# Designing a minibinder against a bacterial PaaI family thioesterase

A histidine on one of the target's helices is the landmark of this site, with a run of strand residues on one side and methionines on the other. The target is a bacterial PaaI family thioesterase, and the binder is an 83-residue minibinder.

Target sequence: MADVPGFAGIIIPWSAELDLVTISADDGLCSMRLPSRAALADHADGIAPGAVASLIDHVCGAAIMSRQMPISISTLNLKIDHIRPATPGSDVTAWGHCYRMTDAFAFVRVEVWDQDPSDVFATAQAVFSVKHRAAA

Starting binder sequence: SPRAEYTTKKGQKLEVELDDDNNVTLYVDGEERQTVNVDDYDPVYYTDDGPVKVIEIEIDGQTYNVVVMRSLGARTIIIFPKR

The two are predicted to dock like this:
């Protein structure tokens, strides 16, 4: 994955991985949730730094794979707009749409909310380089 | 534990769950159908952040991809039909 703001400075302890719950994935669409219990494991006052970015990255990968399974995925750019902080103690949900796939690129949009999907607290736009198995 | 679900066209609920020993358990309509260990599979490719493993399962003639990913301090399992 290419460098993105907020990813490079985050070190997750080896003993405390975040376990994501996949709500749905199919046909270029994916929703995942970071449960509040997992989000608070290492931080008394809220979500672990970079947890939202990790959730977004996983949603993008799943949306791409569910649209068309590539043989490689590399991030070209990922822009995250942080509208407000997440509400402490809430599950965080992301929904992503791989809305375009070419022979070389995949394009994904993501929305992130904590309580109400109409009250999005972060969005992302992303472009990935993909390689596909040669057409049969 | 990472987990995912998919509802088939016939209305069956498929669920997969990854435990801390890298076992993936498949449930069909709440009943355990099978368990496999992710460590028995080679990665099919790598992202910038790590290996991606794909396990194919067949339910009633339809193949499903079960994908396990680990990156950026998180782990994910997903399930969707192979098309």
């Amino acid at each position: 994955m290419a460098d993105v703001p907020g990813f490079a400075g985050i070190i997750i302890p080896w003993s405390a991985e975040l376990d994501l719950v996949t709500i749905s994935a199919d046909d270029g669409l994916c929703s995942m949730r970071l449960p509040s219990r997992a989000a608070l494991a290492d931080h008394a006052d809220g979500i672990a730094p970079g947890a939202v970015a990790s959730l977004i990255d996983h949603v993008c990968g799943a949306a791409i794979m569910s649209r068309q399974m590539p043989i490689s995925i590399s991030t070209l750019n990922l822009k995250i707009d942080h509208i407000r902080p997440a509400t402490p103690g809430s599950d965080v949900t992301a929904w992503g749409h791989c809305y375009r796939m070419t022979d070389a690129f995949a394009f994904v949009r993501v929305e992130v909310w904590d309580q109400d999907p109409s009250d999005v607290f972060a969005t992302a736009q992303a472009v990935f380089s993909v390689k596909h198995r040669a057409a049969a | 534990s990472p987990r995912a679900e998919y509802t088939t066209k016939k209305g069956q609920k498929l669920e997969v769950e990854l435990d801390d020993d890298n076992n993936v358990t498949l449930y069909v309509d709440g009943e355990e159908r099978q368990t496999v260990n992710v460590d028995d599979y080679d990665p099919v490719y790598y992202t910038d952040d790590g290996p991606v493993k794909v396990i194919e399962i067949e339910i009633d003639g339809q193949t499903y991809n079960v994908v396990v990913m680990r990156s950026l301090g998180a782990r994910t399992i997903i399930i969707f039909p192979k098309r």

That histidine is target H58. All structures and binding effects here come from computation, with nothing measured. Each design changes the binder and is compared with the parent sequence, meaning the best one so far.

## Y45Q

Binder Y45, in a loop, rests on target M69, P70, I71 and I73. With glutamine there, the design is expected to be a weaker binder. Q45 keeps P70 and I71 and reaches target M65, but leaves M69 and I73. A slim polar side chain may cover this nonpolar patch less well in this setting.

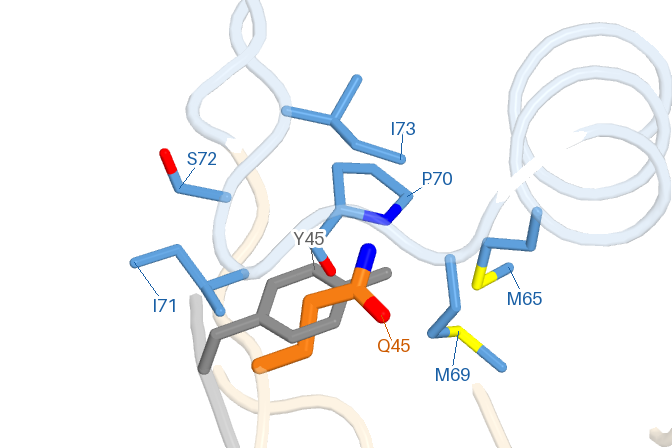
Y45Q near target M69, P70, I71 and I73, with the old side chain gray, the new one orange and target residues blue. Throughout, dashed lines are the polar contacts of just the one model drawn; some don't hold up in repeat predictions, and the text doesn't count them.

## A4F+D49E

A4, in the binder's first strand, touches target T22, while loop residue D49 lies near the like charge of target D57. A much weaker binder is expected from this pair. The complex has no reliable modelled arrangement, so contacts cannot explain the result. Phenylalanine may be too bulky and glutamate keeps the negative charge, but neither is tested alone.

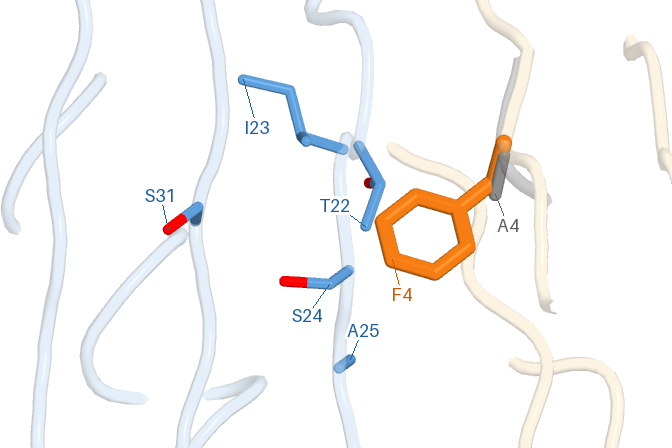
A4F near target T22, I23 and S24, with the variant laid onto the earlier design's pose.

## P2G+L72F

Both positions are in binder loops. P2 lies against target D19, and L72 contacts target F7, S54 and D57, with a backbone hydrogen bond to S54. This design is expected to bind much more weakly. G2 only grazes target L20, and F72 keeps contact with S54 but loses the hydrogen bond. Added flexibility or a poorly fitting ring could be responsible.

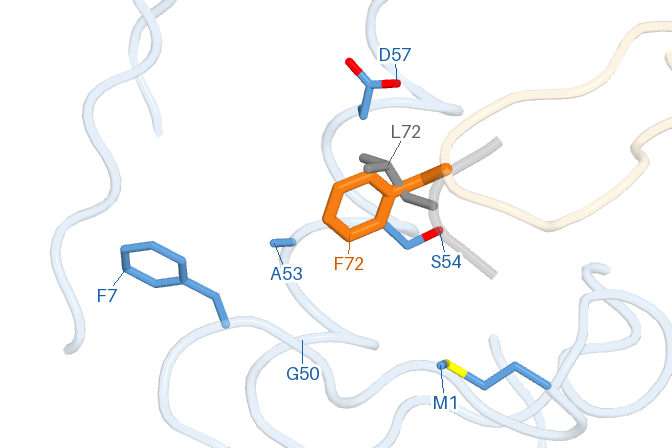
L72F among target F7, S54 and D57.

## D48V

Binder loop residue D48 hydrogen-bonds to target S74 and the backbone of target T75. Valine here gives what is expected to be a much weaker binder. V48 makes no lasting target contact. Its side chain cannot accept hydrogen bonds, so the loop probably loses a polar anchor.

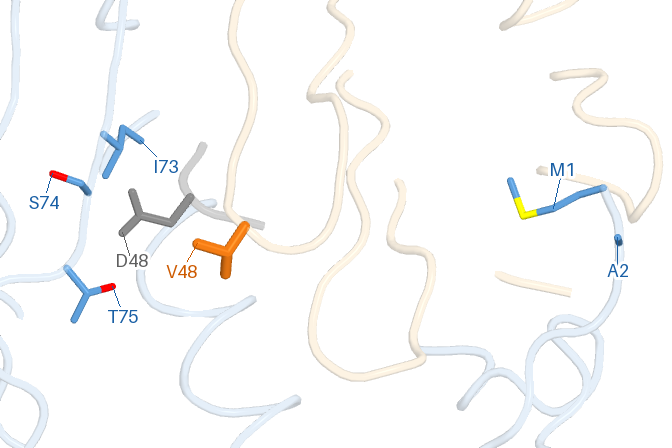
D48V beside target I73, S74 and T75.

## V44T+Y45Q

Binder V44 has no stable target contact, and its loop neighbor Y45 covers target M69, P70, I71 and I73. Together the changes are expected to make a stronger binder, and this becomes the parent sequence. T44 brushes target I71 and R133, Q45 rests on target M69 and I71, and binder M69 gains contact with target A62. Since Y45Q alone is unfavorable, threonine makes the difference when glutamine is present. It may help the loop settle, though its faint contacts explain little.

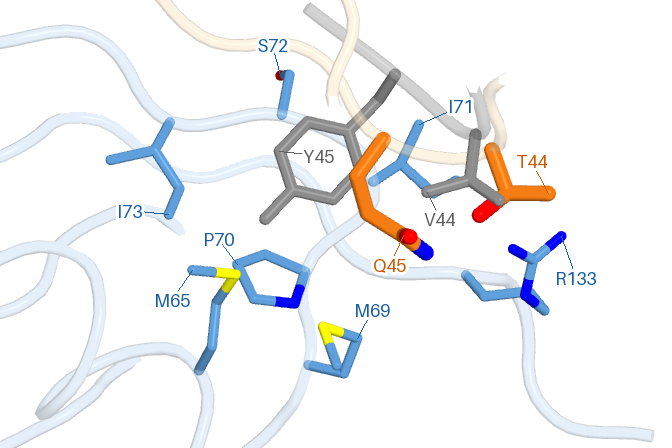
V44T+Y45Q near target M69, I71 and R133.

## P2R

Binder P2 sits against target D19. The arginine version is expected to be a much weaker binder. R2 forms a salt bridge with target E17, but backbone hydrogen bonds from binder L72 to target S54 and binder R75 to target L18 disappear. The new charge pair seems to come at the cost of the central fit.

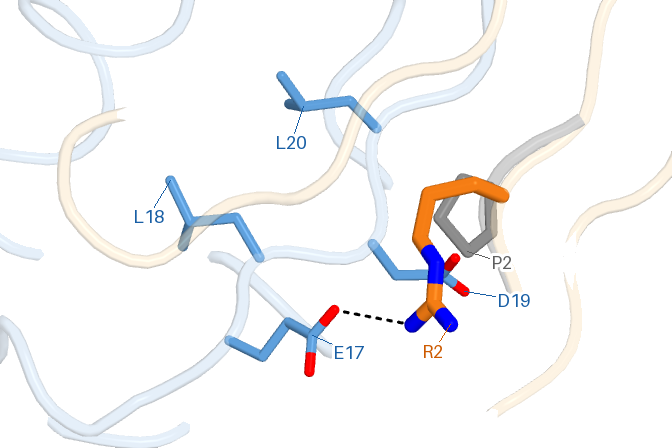
P2R near target E17, L18 and D19.

## N65M+P81Y

N65, in the binder's sixth strand, touches target M69, and P81, in the seventh, touches target D26. The expectation is a much weaker binder. M65 of the binder hardly reaches its partner, Y81 has no persistent contact, and binder Y6 loses its hydrogen bond to target D26. Either change could be loosening this end of the interface.

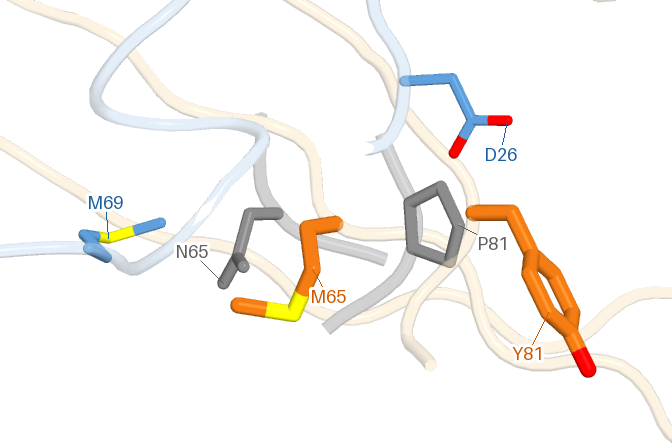
N65M+P81Y with target D26 and M69.

## S1K

The binder's first residue hydrogen-bonds through its backbone to target D19. With lysine, expected binding is about the same, and the parent sequence stays. K1 makes the same bond, which probably depends little on the side chain.

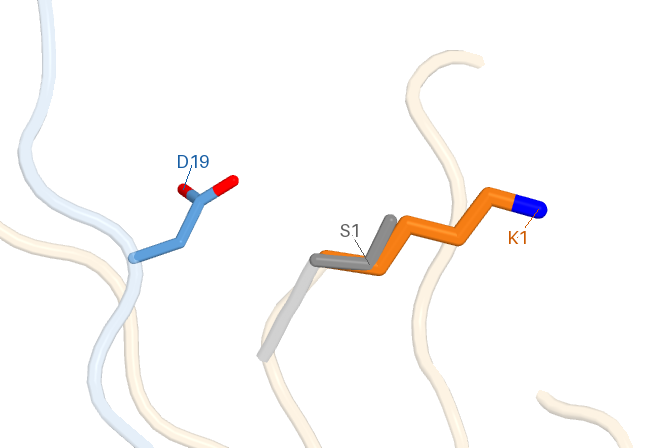
S1K next to target D19.

## R75L

R75, in the binder's seventh strand, touches target E17, forms a salt bridge with target D19 and pairs its backbone with target L18 and L20. Leucine is expected to yield a weaker binder. The binder shifts, and L75 has no consistent target contact. Positive charge beside these acidic residues likely helps hold the strand in register.

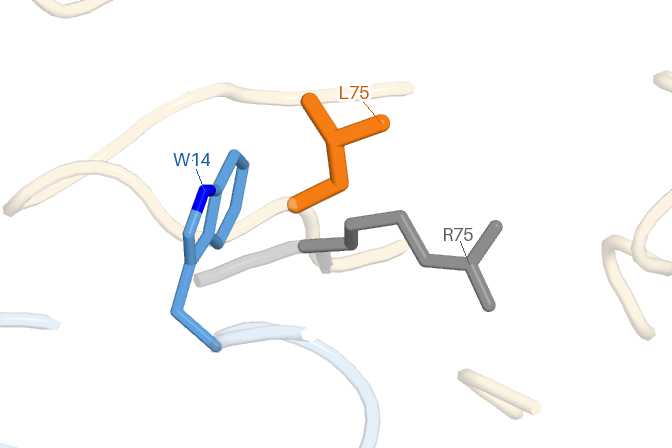
R75L with target W14, the old binder laid onto the new pose.

## A74I

In the same binder strand, A74 nestles against target L18, L20 and H58. The design with isoleucine is expected to be a weaker binder. I74 gains a backbone hydrogen bond to H58 but loses L20, and binder P2 and R3 give up contacts too. The branched side chain may be too large for this space.

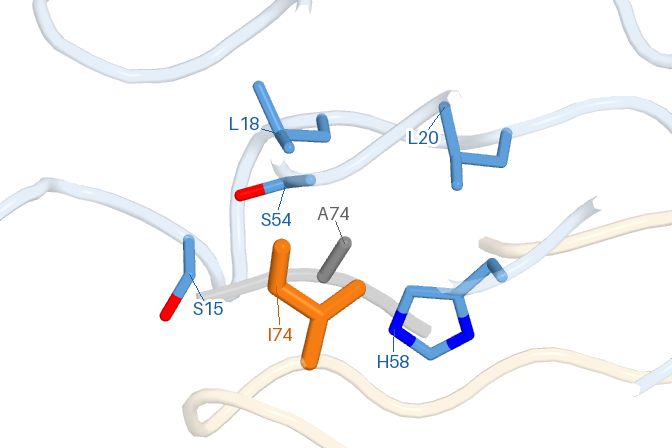
A74I among target L18, L20 and H58.

## T76S

Binder T76, also in the seventh strand, touches target M32 and hydrogen-bonds to target H58. Serine is expected to make a stronger binder and is carried into the parent sequence. S76 keeps those contacts and adds target L20, while binder A74 gains a backbone hydrogen bond to H58. Binder S71 trades its side-chain bond to H58 for packing. Removing a methyl while keeping the hydroxyl plausibly lets the strand sit closer.

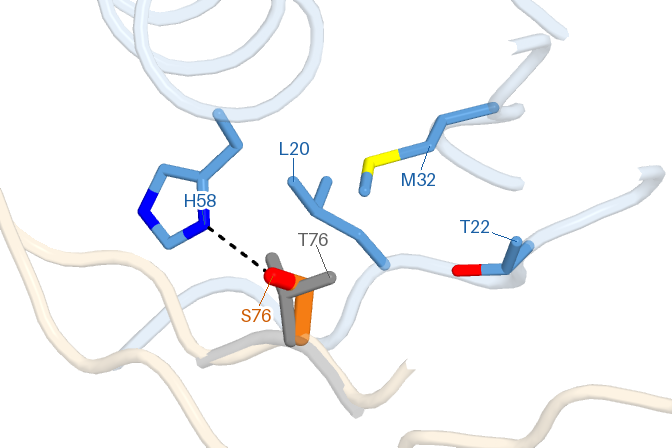
T76S among target L20, M32 and H58.

## D20V+S76L

Binder loop residue D20 lies near the like charge of target D19. S76 contacts target L20 and M32 and hydrogen-bonds to H58. This combination is expected to be a much weaker binder. V20 removes the repulsion without making a steady contact, and L76 loses both L20 and the hydrogen bond. A need for a small hydroxyl at 76 would fit, though D20V may contribute.

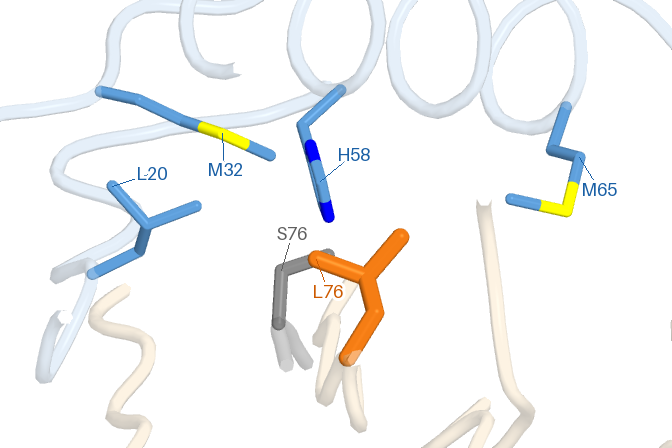
S76L among target L20, M32 and H58.

## I78R+F80N

Further along the binder's seventh strand, I78 touches target T22, A25 and A62, and F80 covers target D26, M65, S66 and M69. Much weaker binding is expected. R78 exchanges T22 for target M65, while N80 only hydrogen-bonds to the backbone of A25. Polar side chains probably suit this largely nonpolar surface poorly, but the two effects cannot be separated.

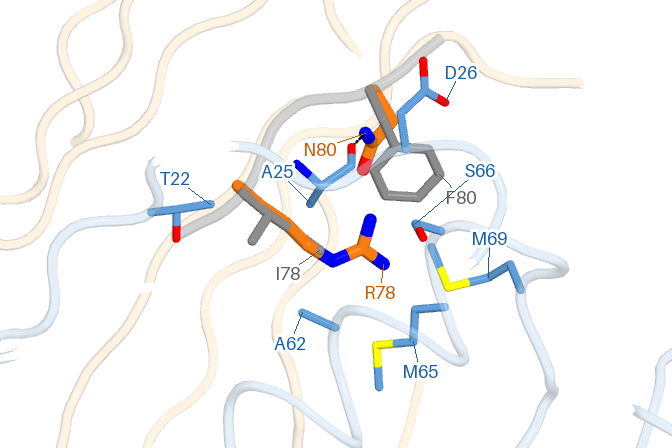
I78R+F80N facing target A25, A62, M65 and M69.

## N65E+F80D

Binder N65 and F80 both touch target M69, with F80 also covering target D26, M65 and S66. With two acids in their place, the design is expected to be a much weaker binder. It docks differently, with D80 forming a salt bridge to target R33 and E65 skimming target Q115. The charges likely make the original methionine-rich patch unattractive.

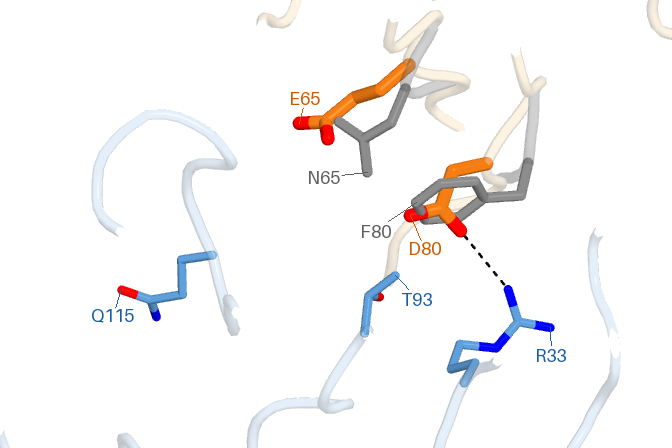
N65E+F80D with target R33, T93 and Q115, the old binder laid onto the new pose.

## P2N

Binder P2 rests on target D19. Asparagine is expected to give a weaker binder. N2 keeps that contact and hydrogen-bonds to the backbone of target L20, but binder R75 loses a salt bridge to target E17. Every replacement tried here is more flexible than proline, so rigidity may be what matters.

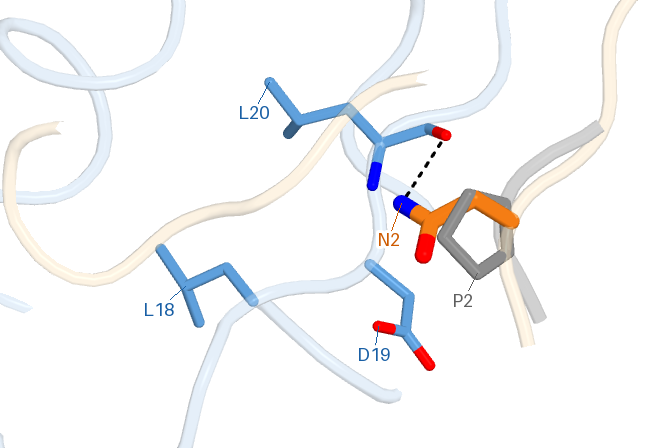
P2N beside target L18, D19 and L20.

## I78L

Binder I78 lies against target T22, A25 and A62. The leucine design is expected to be neither a stronger nor a weaker binder, so it is not kept. L78 retains T22 and A62 but loses A25. Similar size and hydrophobicity appear sufficient.

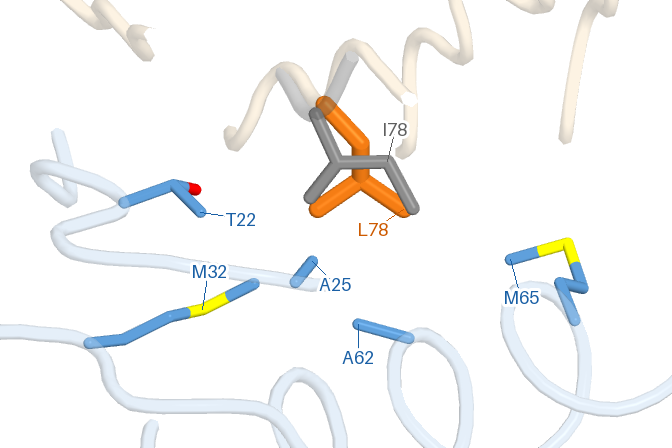
I78L among target T22, A25 and A62.

## S76P+F80I

Binder S76 touches target L20 and M32 and hydrogen-bonds to H58, while F80 spans target D26, M65, S66 and M69. The result is expected to be a much weaker binder. P76 only packs against H58, and I80 reaches just M65 and S66. Proline lacks the hydroxyl and can distort a strand, and isoleucine covers less surface than phenylalanine, so both may contribute.

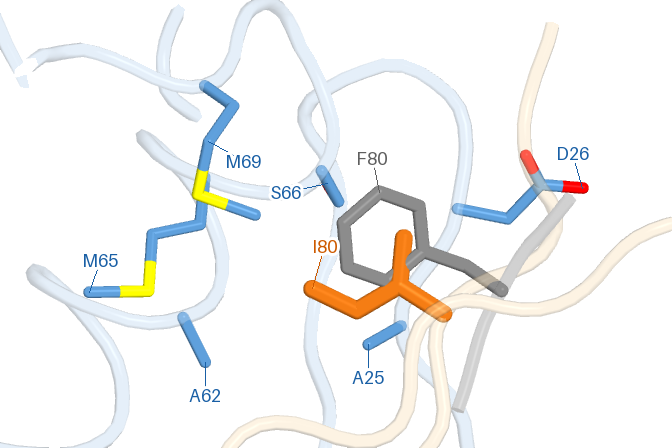
F80I near target D26, M65, S66 and M69.

## The resulting sequence

The best design carries V44T+Y45Q+T76S. It is expected to be a much stronger binder than the starting sequence, and its interface is modelled with confidence.

Final binder sequence: SPRAEYTTKKGQKLEVELDDDNNVTLYVDGEERQTVNVDDYDPTQYTDDGPVKVIEIEIDGQTYNVVVMRSLGARSIIIFPKR

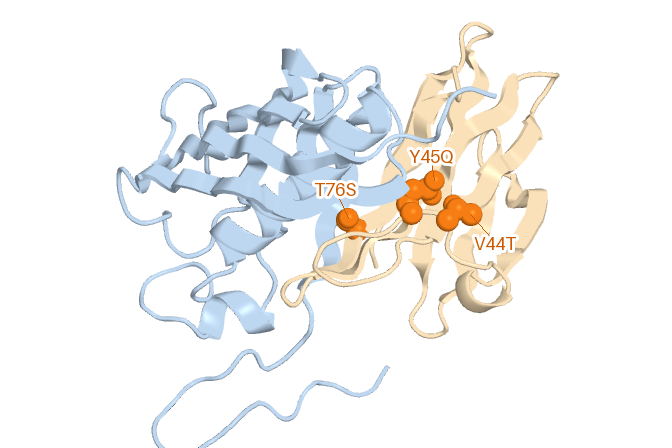
The final complex, with the target pale blue, the binder pale orange and the side chains that differ from the start as orange spheres.

## What this target wants

The predictions favor a binder strand that pairs with target L18 and L20 and fits closely around target H58. That means a small residue at binder 74, serine at 76, and arginine at 75 to meet target E17 and D19. They also favor proline at binder 2, aspartate at 48 for bonding to target S74 and T75, and threonine at 44 when 45 is glutamine.

Toward target A62, M65 and M69, the predictions favor nonpolar cover: isoleucine or leucine at binder 78 and probably phenylalanine at 80, although that position only changes alongside others. Binder position 1 tolerates lysine.

The things to avoid appear to be bulk beside H58, polar or charged groups on the methionine patch, and new side-chain bonds gained at the expense of existing contacts along the central strand.